Side-chain swaps in a nanobody designed against a winged helix-turn-helix protein

A loop proline, lying beside the valines and leucines of neighbouring strands, marked the site on the target, a winged helix-turn-helix domain-containing protein from Pseudomonadota. The binder was a 120-residue nanobody. All structures and effects on binding were computed rather than measured.

Target sequence: MVNTSRDHPNSGAAQRQRLLHRLRKGPATTIELRRDLDILMPAARVHELRHKHGEPIELVWTEAYTDAGRKHRVGLYLLHSGNGAGS

Starting nanobody: QVKLQQSGGGLVQPGGSLRLSCAASESIASAIGMGWYRQAPGNQRELVATIILKDRINYADSVKGRFTISRDNAKNTVYLQMNNLEPGDTAVYYCNLWFPSPEVGLEGYWGQGTQVTVSS

Predicted structure:
Amino acid sequence: MVNTSRDHPNSGAAQRQRLLHRLRKGPATTIELRRDLDILMPAARVHELRHKHGEPIELVWTEAYTDAGRKHRVGLYLLHSGNGAGS
Amino acid sequence: QVKLQQSGGGLVQPGGSLRLSCAASESIASAIGMGWYRQAPGNQRELVATIILKDRINYADSVKGRFTISRDNAKNTVYLQMNNLEPGDTAVYYCNLWFPSPEVGLEGYWGQGTQVTVSS
Repeated sequence: MVNTSRDHPNSGAAQRQRLLHRLRKGPATTIELRRDLDILMPAARVHELRHKHGEPIELVWTEAYTDAGRKHRVGLYLLHSGNGAGS
Repeated sequence: QVKLQQSGGGLVQPGGSLRLSCAASESIASAIGMGWYRQAPGNQRELVATIILKDRINYADSVKGRFTISRDNAKNTVYLQMNNLEPGDTAVYYCNLWFPSPEVGLEGYWGQGTQVTVSS
């Protein structure tokens, strides 16, 4: 029997841990969080991380156009370093 | 595929300066995000500086006033000017650039990493 790399717990807490761990390594798109981290609702997990756990996560929205001229919204999540000594 | 080549690191005394460069193999004019991360041994990787959507610049609190991120579209290069360096700035520095994807979304690219050592 061969174990896959995606055989893991998927509770909300497990998703938050994977999300936070991933963002420490660099920015991630909404698509990456869903597809590669098995997180169905990344915005909800980020909301929890920001508001319950104080994590300084930012969502950057931008628009891009395809070659056919269709507008497409793309999102990028970033984790800022430190807890922002900003008071 | 975009390739990112970093340069400009090294050994420097406290109070010194270095400029890191991150040269892209293609135009960076379409990049929507660019930045620098660093990781010291035993520490988590951290975001140092970013340029988002052409002109929104952010810095980690620990480097504000000492570091400056910039870009030169004509040279396809992103820079990190690091002044008044401290031993706590010792780390491997990585550049990261994000471009629109042909299908949908964004694709990110990383440089190979550049060691910066600040030793007394």

Residues were numbered sequentially along each chain, not by an antibody scheme. In the starting model, the proline, target Pro27, touched binder Tyr37 of the framework and Trp98 of CDR3, the third complementarity-determining loop. The binder's CDR1 and CDR2 rested against target Thr62 and Val60, respectively. Each step applied one or two swaps to the best design so far.

Step 1. Predicted affinity for the target decreased when binder Gly108 was swapped to Gln. This CDR3 glycine had made no lasting contact, and the variant could not be placed reliably, so contacts did not explain the loss. Glycine allows backbone shapes that other residues resist, which may have mattered here. The starting design was retained.

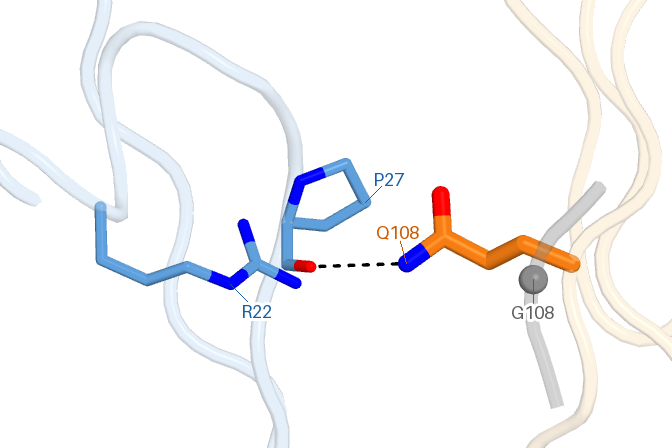
Gly108 to Gln near target Arg22 and Pro27, with the old residue in gray, the new in orange and target residues in blue. Throughout, dashed lines are the polar contacts of just the one model drawn; some don't hold up in repeat predictions, and the text doesn't count them.

Step 2. The Val104 to Pro mutant showed enhanced binding in the prediction and became the best design so far. Both residues only grazed target Ile31, but binder Asp61, in the framework, gained contact with target Gly82 and a hydrogen bond to the backbone of target Asn83. Proline restricts the backbone and may have steadied CDR3 in a useful shape.

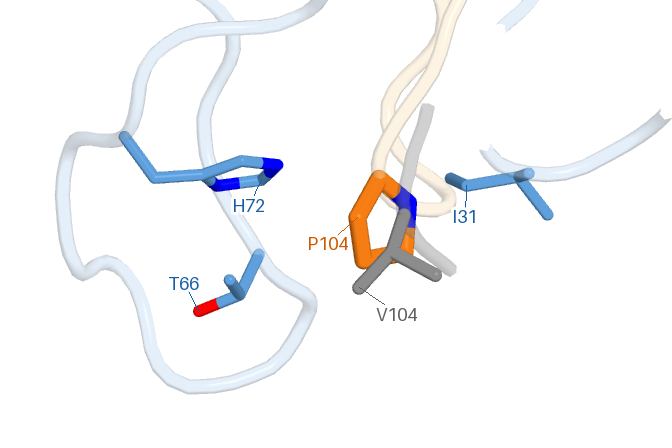
Val104 to Pro, with target Ile31, Thr66 and His72.

Step 3. Computational assessment placed Leu53 to Thr below the best design so far. The CDR2 leucine had rested against target Val60, which the shorter, more polar threonine hardly reached. The hydrogen bond from binder Asp61 to target Asn83 also disappeared, so the cost may not have been purely local.

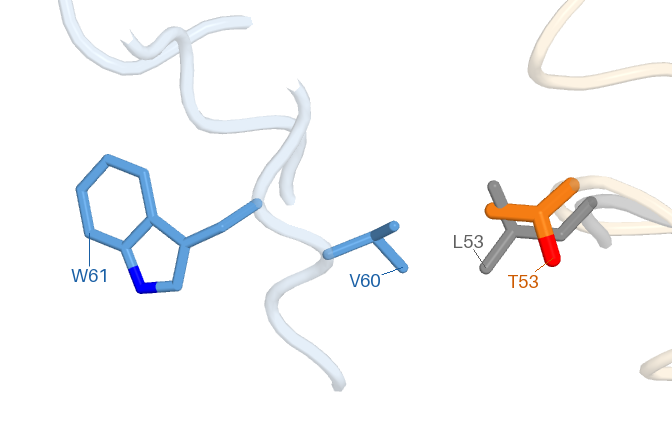
Leu53 to Thr, with target Val60 and Trp61.

Step 4. In the modelled complex, the Ser101 to Asn variant bound less favorably than the best design so far. The CDR3 serine had brushed target Ala64 and Tyr65, whereas asparagine found no consistent partner. Binder Asp61 also lost its contacts with target Gly82 and Asn83, suggesting an effect that reached beyond the loop.

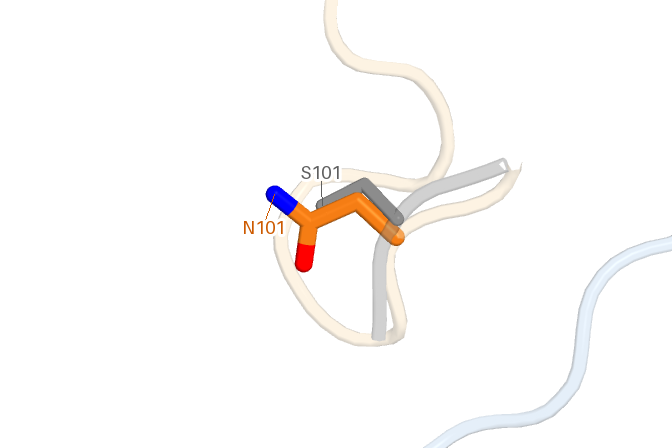
Ser101 to Asn, with no target residue near enough to be drawn.

Step 5. With Trp98 to Phe and Pro104 to Arg present, predicted binding appeared greatly diminished. Binder Trp98 had covered target Pro27, Thr29 and Leu76, while Pro104 had skimmed target Ile31. The variant had no dependable placement. A smaller ring might have covered the patch less well, and arginine might have loosened the loop, but the two effects could not be separated.

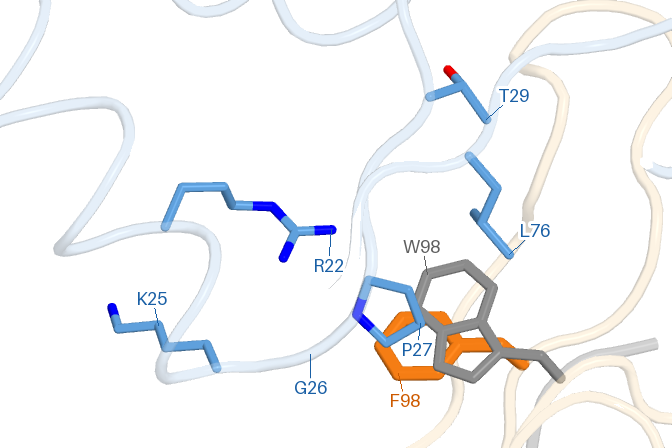
Trp98 to Phe, with target Gly26, Pro27, Thr29 and Leu76.

Step 6. Following Ser101 to Leu and Pro102 to Leu, computed affinity fell far below that of the best design so far. The original CDR3 pair had lain lightly along the target from Ala64 to Asp67. The new contacts were uncertain, leaving added bulk and the loss of proline's rigidity as possible causes.

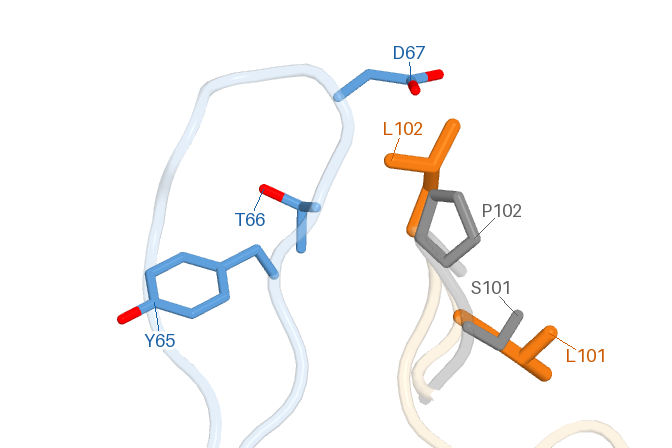
Ser101 to Leu and Pro102 to Leu, with target Tyr65, Thr66 and Asp67.

Step 7. For the mutant combining Arg56 to Tyr with Glu103 to Gln, predicted binding was sharply diminished. Binder Arg56, in CDR2, had formed a salt bridge with target Glu58, while Glu103, in CDR3, had only grazed target Asp67. No trustworthy arrangement emerged for the variant. Losing the charge pair was a plausible cause, although neither swap was tested alone.

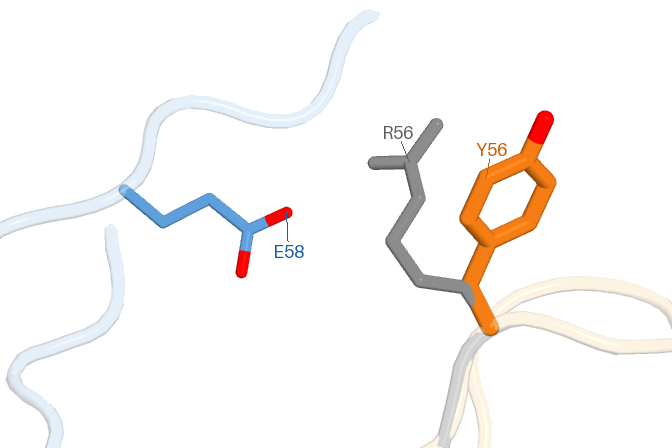
Arg56 to Tyr beside target Glu58, with the variant superimposed on the earlier design's pose.

Step 8. The calculation put Leu53 to Asp far below the best design so far. Aspartate gave up leucine's contact with target Val60 and instead touched and hydrogen-bonded to target Thr62. The nanobody shifted, its Arg45 lost both packing and a hydrogen bond with target Lys25, and its Asp61 lost the bond to target Asn83. The new polar contact apparently did not repay these losses.

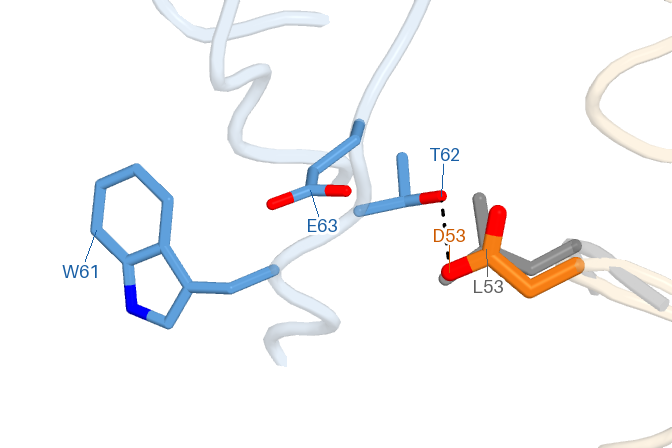
Leu53 to Asp near target Trp61, Thr62 and Glu63, with the earlier binder superimposed on the new pose.

Step 9. When modelled with the target, the variant carrying Asn58 to His and Asn96 to Ala bound much less favorably. Binder Asn58, in CDR2, had leaned on target His80, and Asn96, in CDR3, on target Pro27. One swap added bulk and the other removed a polar amide, but the resulting complex was too uncertain to show which mattered.

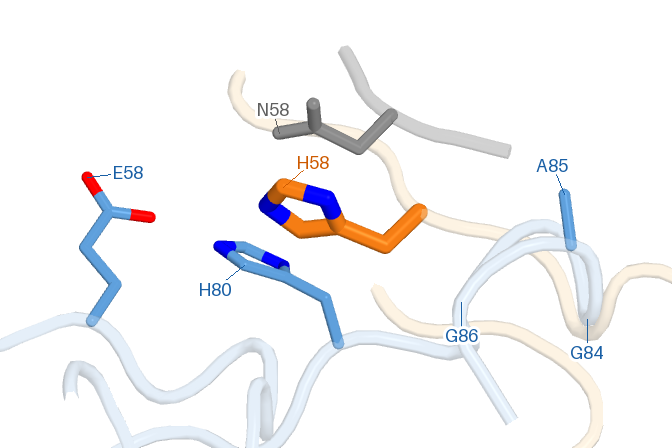
Asn58 to His, with target Glu58, His80 and Gly84 through Gly86.

Step 10. In the presence of Leu53 to Phe and Gly105 to Leu, computed binding appeared enhanced, and both swaps were carried forward. Phenylalanine kept target Val60 and added Thr62. In CDR3, leucine settled against target Ala64, His72 and Val74, which glycine had scarcely reached, and against Ile31. Binder Pro102 closed onto target Thr66, while binder Leu106 left target Leu76. Greater nonpolar burial probably helped, though neither swap could be credited alone.

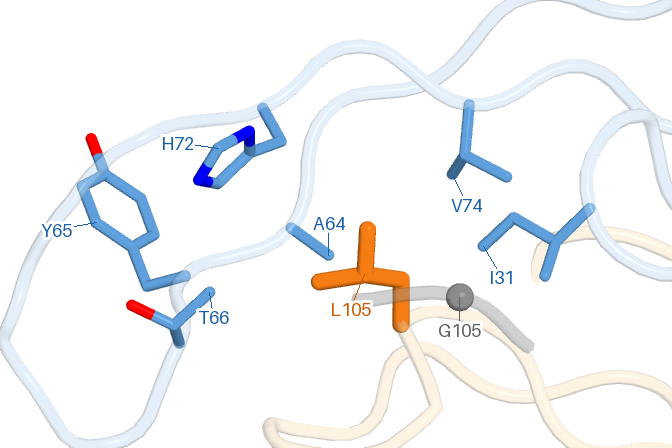
Gly105 to Leu, with target Ile31, Ala64, His72 and Val74.

Step 11. Expected affinity decreased steeply after Trp98 to Gln and Pro102 to Ile. The swaps removed the ring lying over target Pro27, Thr29 and Leu76 and the proline resting on target Thr66 and Asp67. The variant's position was unresolved. As in step 5, the result suggested a need for tryptophan's broad face, but a second swap confounded it.

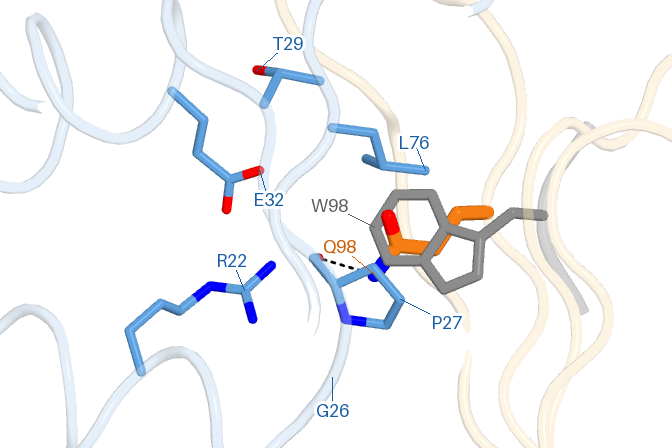
Trp98 to Gln, with target Pro27, Thr29, Glu32 and Leu76.

Step 12. The Pro104 to Glu mutant had strongly diminished binding in the model. Glutamate, like proline, brushed target Ile31, and it approached target Arg35 without forming a salt bridge. Binder Pro102 lost target Thr66 and binder Leu105 lost target His72, although binder Leu106 regained target Leu76. These changes suggested that Pro104 served mainly to position its neighbours.

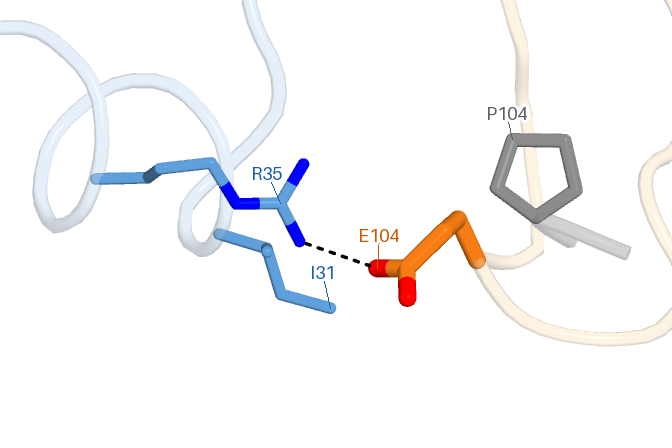
Pro104 to Glu, with target Ile31 and Arg35.

Step 13. The prediction placed Gly33 to Leu above the best design so far, and the swap was kept. This CDR1 glycine had lacked a regular partner, whereas leucine reached target Pro27, Leu76 and Leu78. Binder Ile52 gave up its contact with target Leu78. The added side chain probably filled vacant space over this hydrophobic patch.

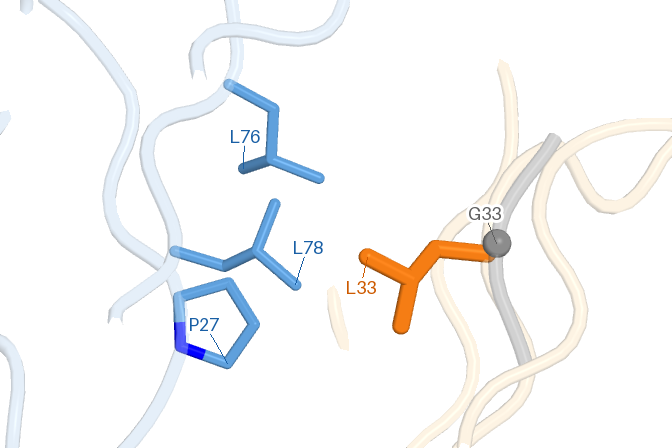
Gly33 to Leu, with target Pro27, Leu76 and Leu78.

Step 14. In the computed complex, the Asn58 to Asp variant bound about as favorably as the best design so far, and it was not adopted. Aspartate, similar in shape to asparagine, kept the contact with target His80. It also brought a negative charge close to target Glu58, with no evident net penalty.

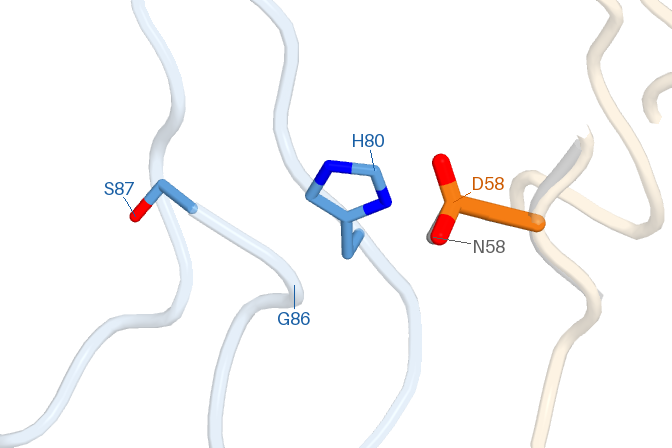
Asn58 to Asp, with target His80, Gly86 and Ser87.

Step 15. With Phe53 to Asn in place, predicted binding appeared essentially unaffected, and phenylalanine was retained. Its packing against target Val60 and Thr62 gave way to glancing contact with Val60 and Trp61, while binder Leu47 and Ile52 both gained target Leu78. Those gains may have compensated, and a large hydrophobic residue seemed dispensable here in this background.

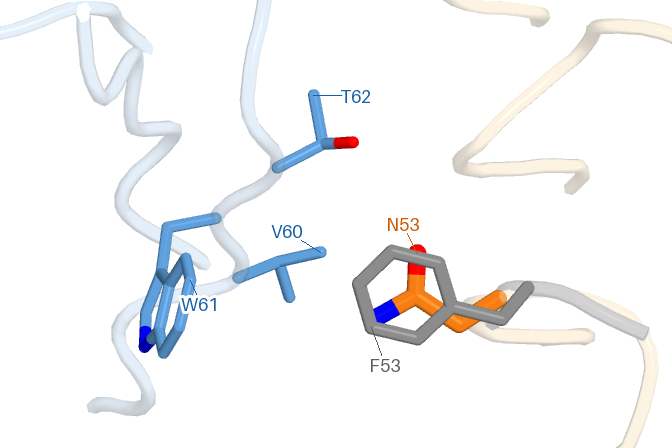
Phe53 to Asn, with target Val60, Trp61 and Thr62.

Step 16. Modelled affinity dropped sharply following Leu33 to Glu and Leu106 to Asn. Binder Leu33 had covered target Pro27, Leu76 and Leu78, and binder Leu106 had met target Thr29, Thr62 and Val74. The variant could not be positioned with confidence. Burying charged or polar groups against largely nonpolar surfaces was probably costly, though each swap's share remained unknown.

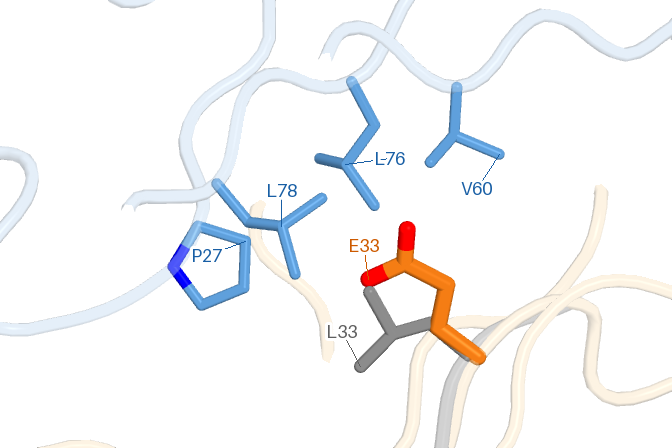
Leu33 to Glu near target Pro27, Val60, Leu76 and Leu78, with the variant superimposed on the earlier design's pose.

Step 17. Ile32 to Glu was computed to fall below the best design so far. Both side chains lay against target Thr62, and binder Leu106 gained target Leu76, so the contacts offered no clear explanation. Partly shielding a carboxylate from water at this CDR1 position may have carried a cost.

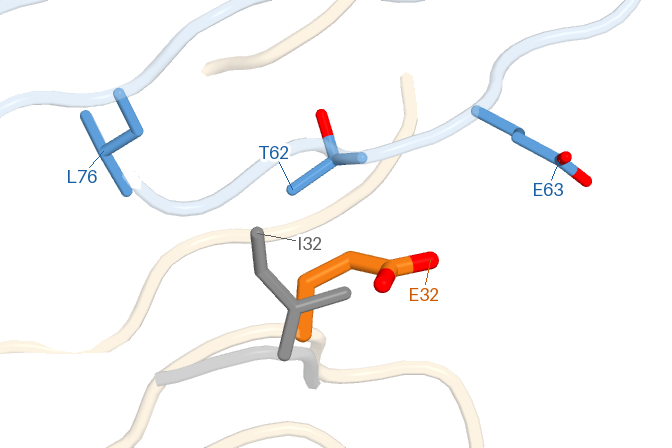
Ile32 to Glu, with target Thr62, Glu63 and Leu76.

Step 18. In the model, the variant with Leu33 to Met and Ser101 to Gln bound more favorably than the best design so far, and it took that design's place. Methionine held target Pro27 and Leu78, while target Leu76 passed to binder Leu106. Glutamine, like serine, only skimmed target Ala64 and Tyr65. The flexible methionine may have eased packing, but the gain could not be assigned to either swap.

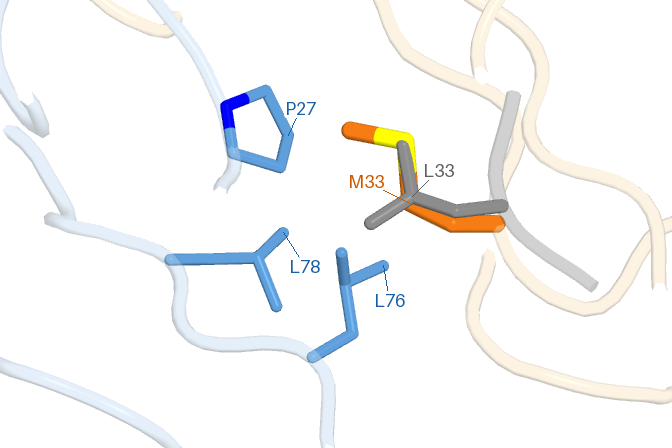
Leu33 to Met, with target Pro27, Leu76 and Leu78.

Step 19. In the presence of Pro102 to Lys and Leu105 to Ser, predicted binding appeared diminished. Lysine kept neither of proline's contacts with target Thr66 and Asp67. Leucine had fitted against target Ala64, Thr66, His72 and Val74, whereas serine merely brushed Ile31 and Val74. Reduced CDR3 packing was the likely cause, and the pair was discarded.

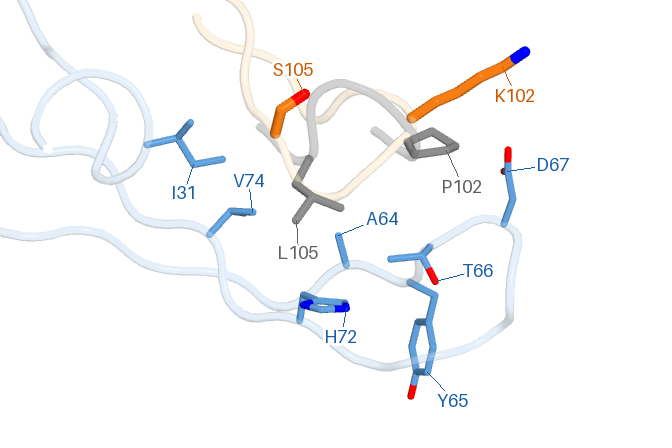
Pro102 to Lys and Leu105 to Ser, with target Ile31, Ala64, Thr66, Asp67, His72 and Val74.

The best design overall came from step 18 and was predicted to bind far better than the starting nanobody, with a confidently modelled interface. Its net swaps were Gly33 to Met, Leu53 to Phe, Ser101 to Gln, Val104 to Pro and Gly105 to Leu.

Final nanobody: QVKLQQSGGGLVQPGGSLRLSCAASESIASAIMMGWYRQAPGNQRELVATIIFKDRINYADSVKGRFTISRDNAKNTVYLQMNNLEPGDTAVYYCNLWFPQPEPLLEGYWGQGTQVTVSS

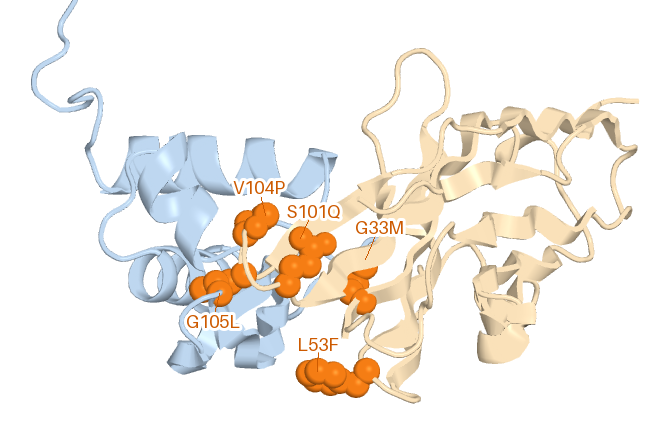
The final complex, with the target in pale blue, the binder in pale orange and side chains differing from the start as orange spheres.

Overall, the predictions favored nonpolar coverage of two target patches. Around target Pro27, Leu76 and Leu78, they favored leucine or methionine at binder position 33, together with Trp98, although that tryptophan was only replaced in paired swaps. Around target Ala64, His72 and Val74, the preferred designs carried binder Leu105, with Leu106 linking the patches and Pro102 and Pro104 probably shaping the loop. Against target Thr62, isoleucine was preferred to glutamate at binder position 32. Position 53 followed no simple rule, since asparagine matched phenylalanine while threonine and aspartate trailed leucine.

Around these patches, the favored design kept a salt bridge from binder Arg56 to target Glu58, and hydrogen bonds from framework Gln44, Arg45, Glu46 and Asp61 to target Arg24, Lys25, Ser81 and Asn83, respectively. The predictions argued against acidic residues at binder positions 32, 53 and 104, asparagine at 101 and glutamine in place of Gly108. On the weaker evidence of paired swaps, they also disfavored polar replacements at binder positions 33, 98, 105 and 106.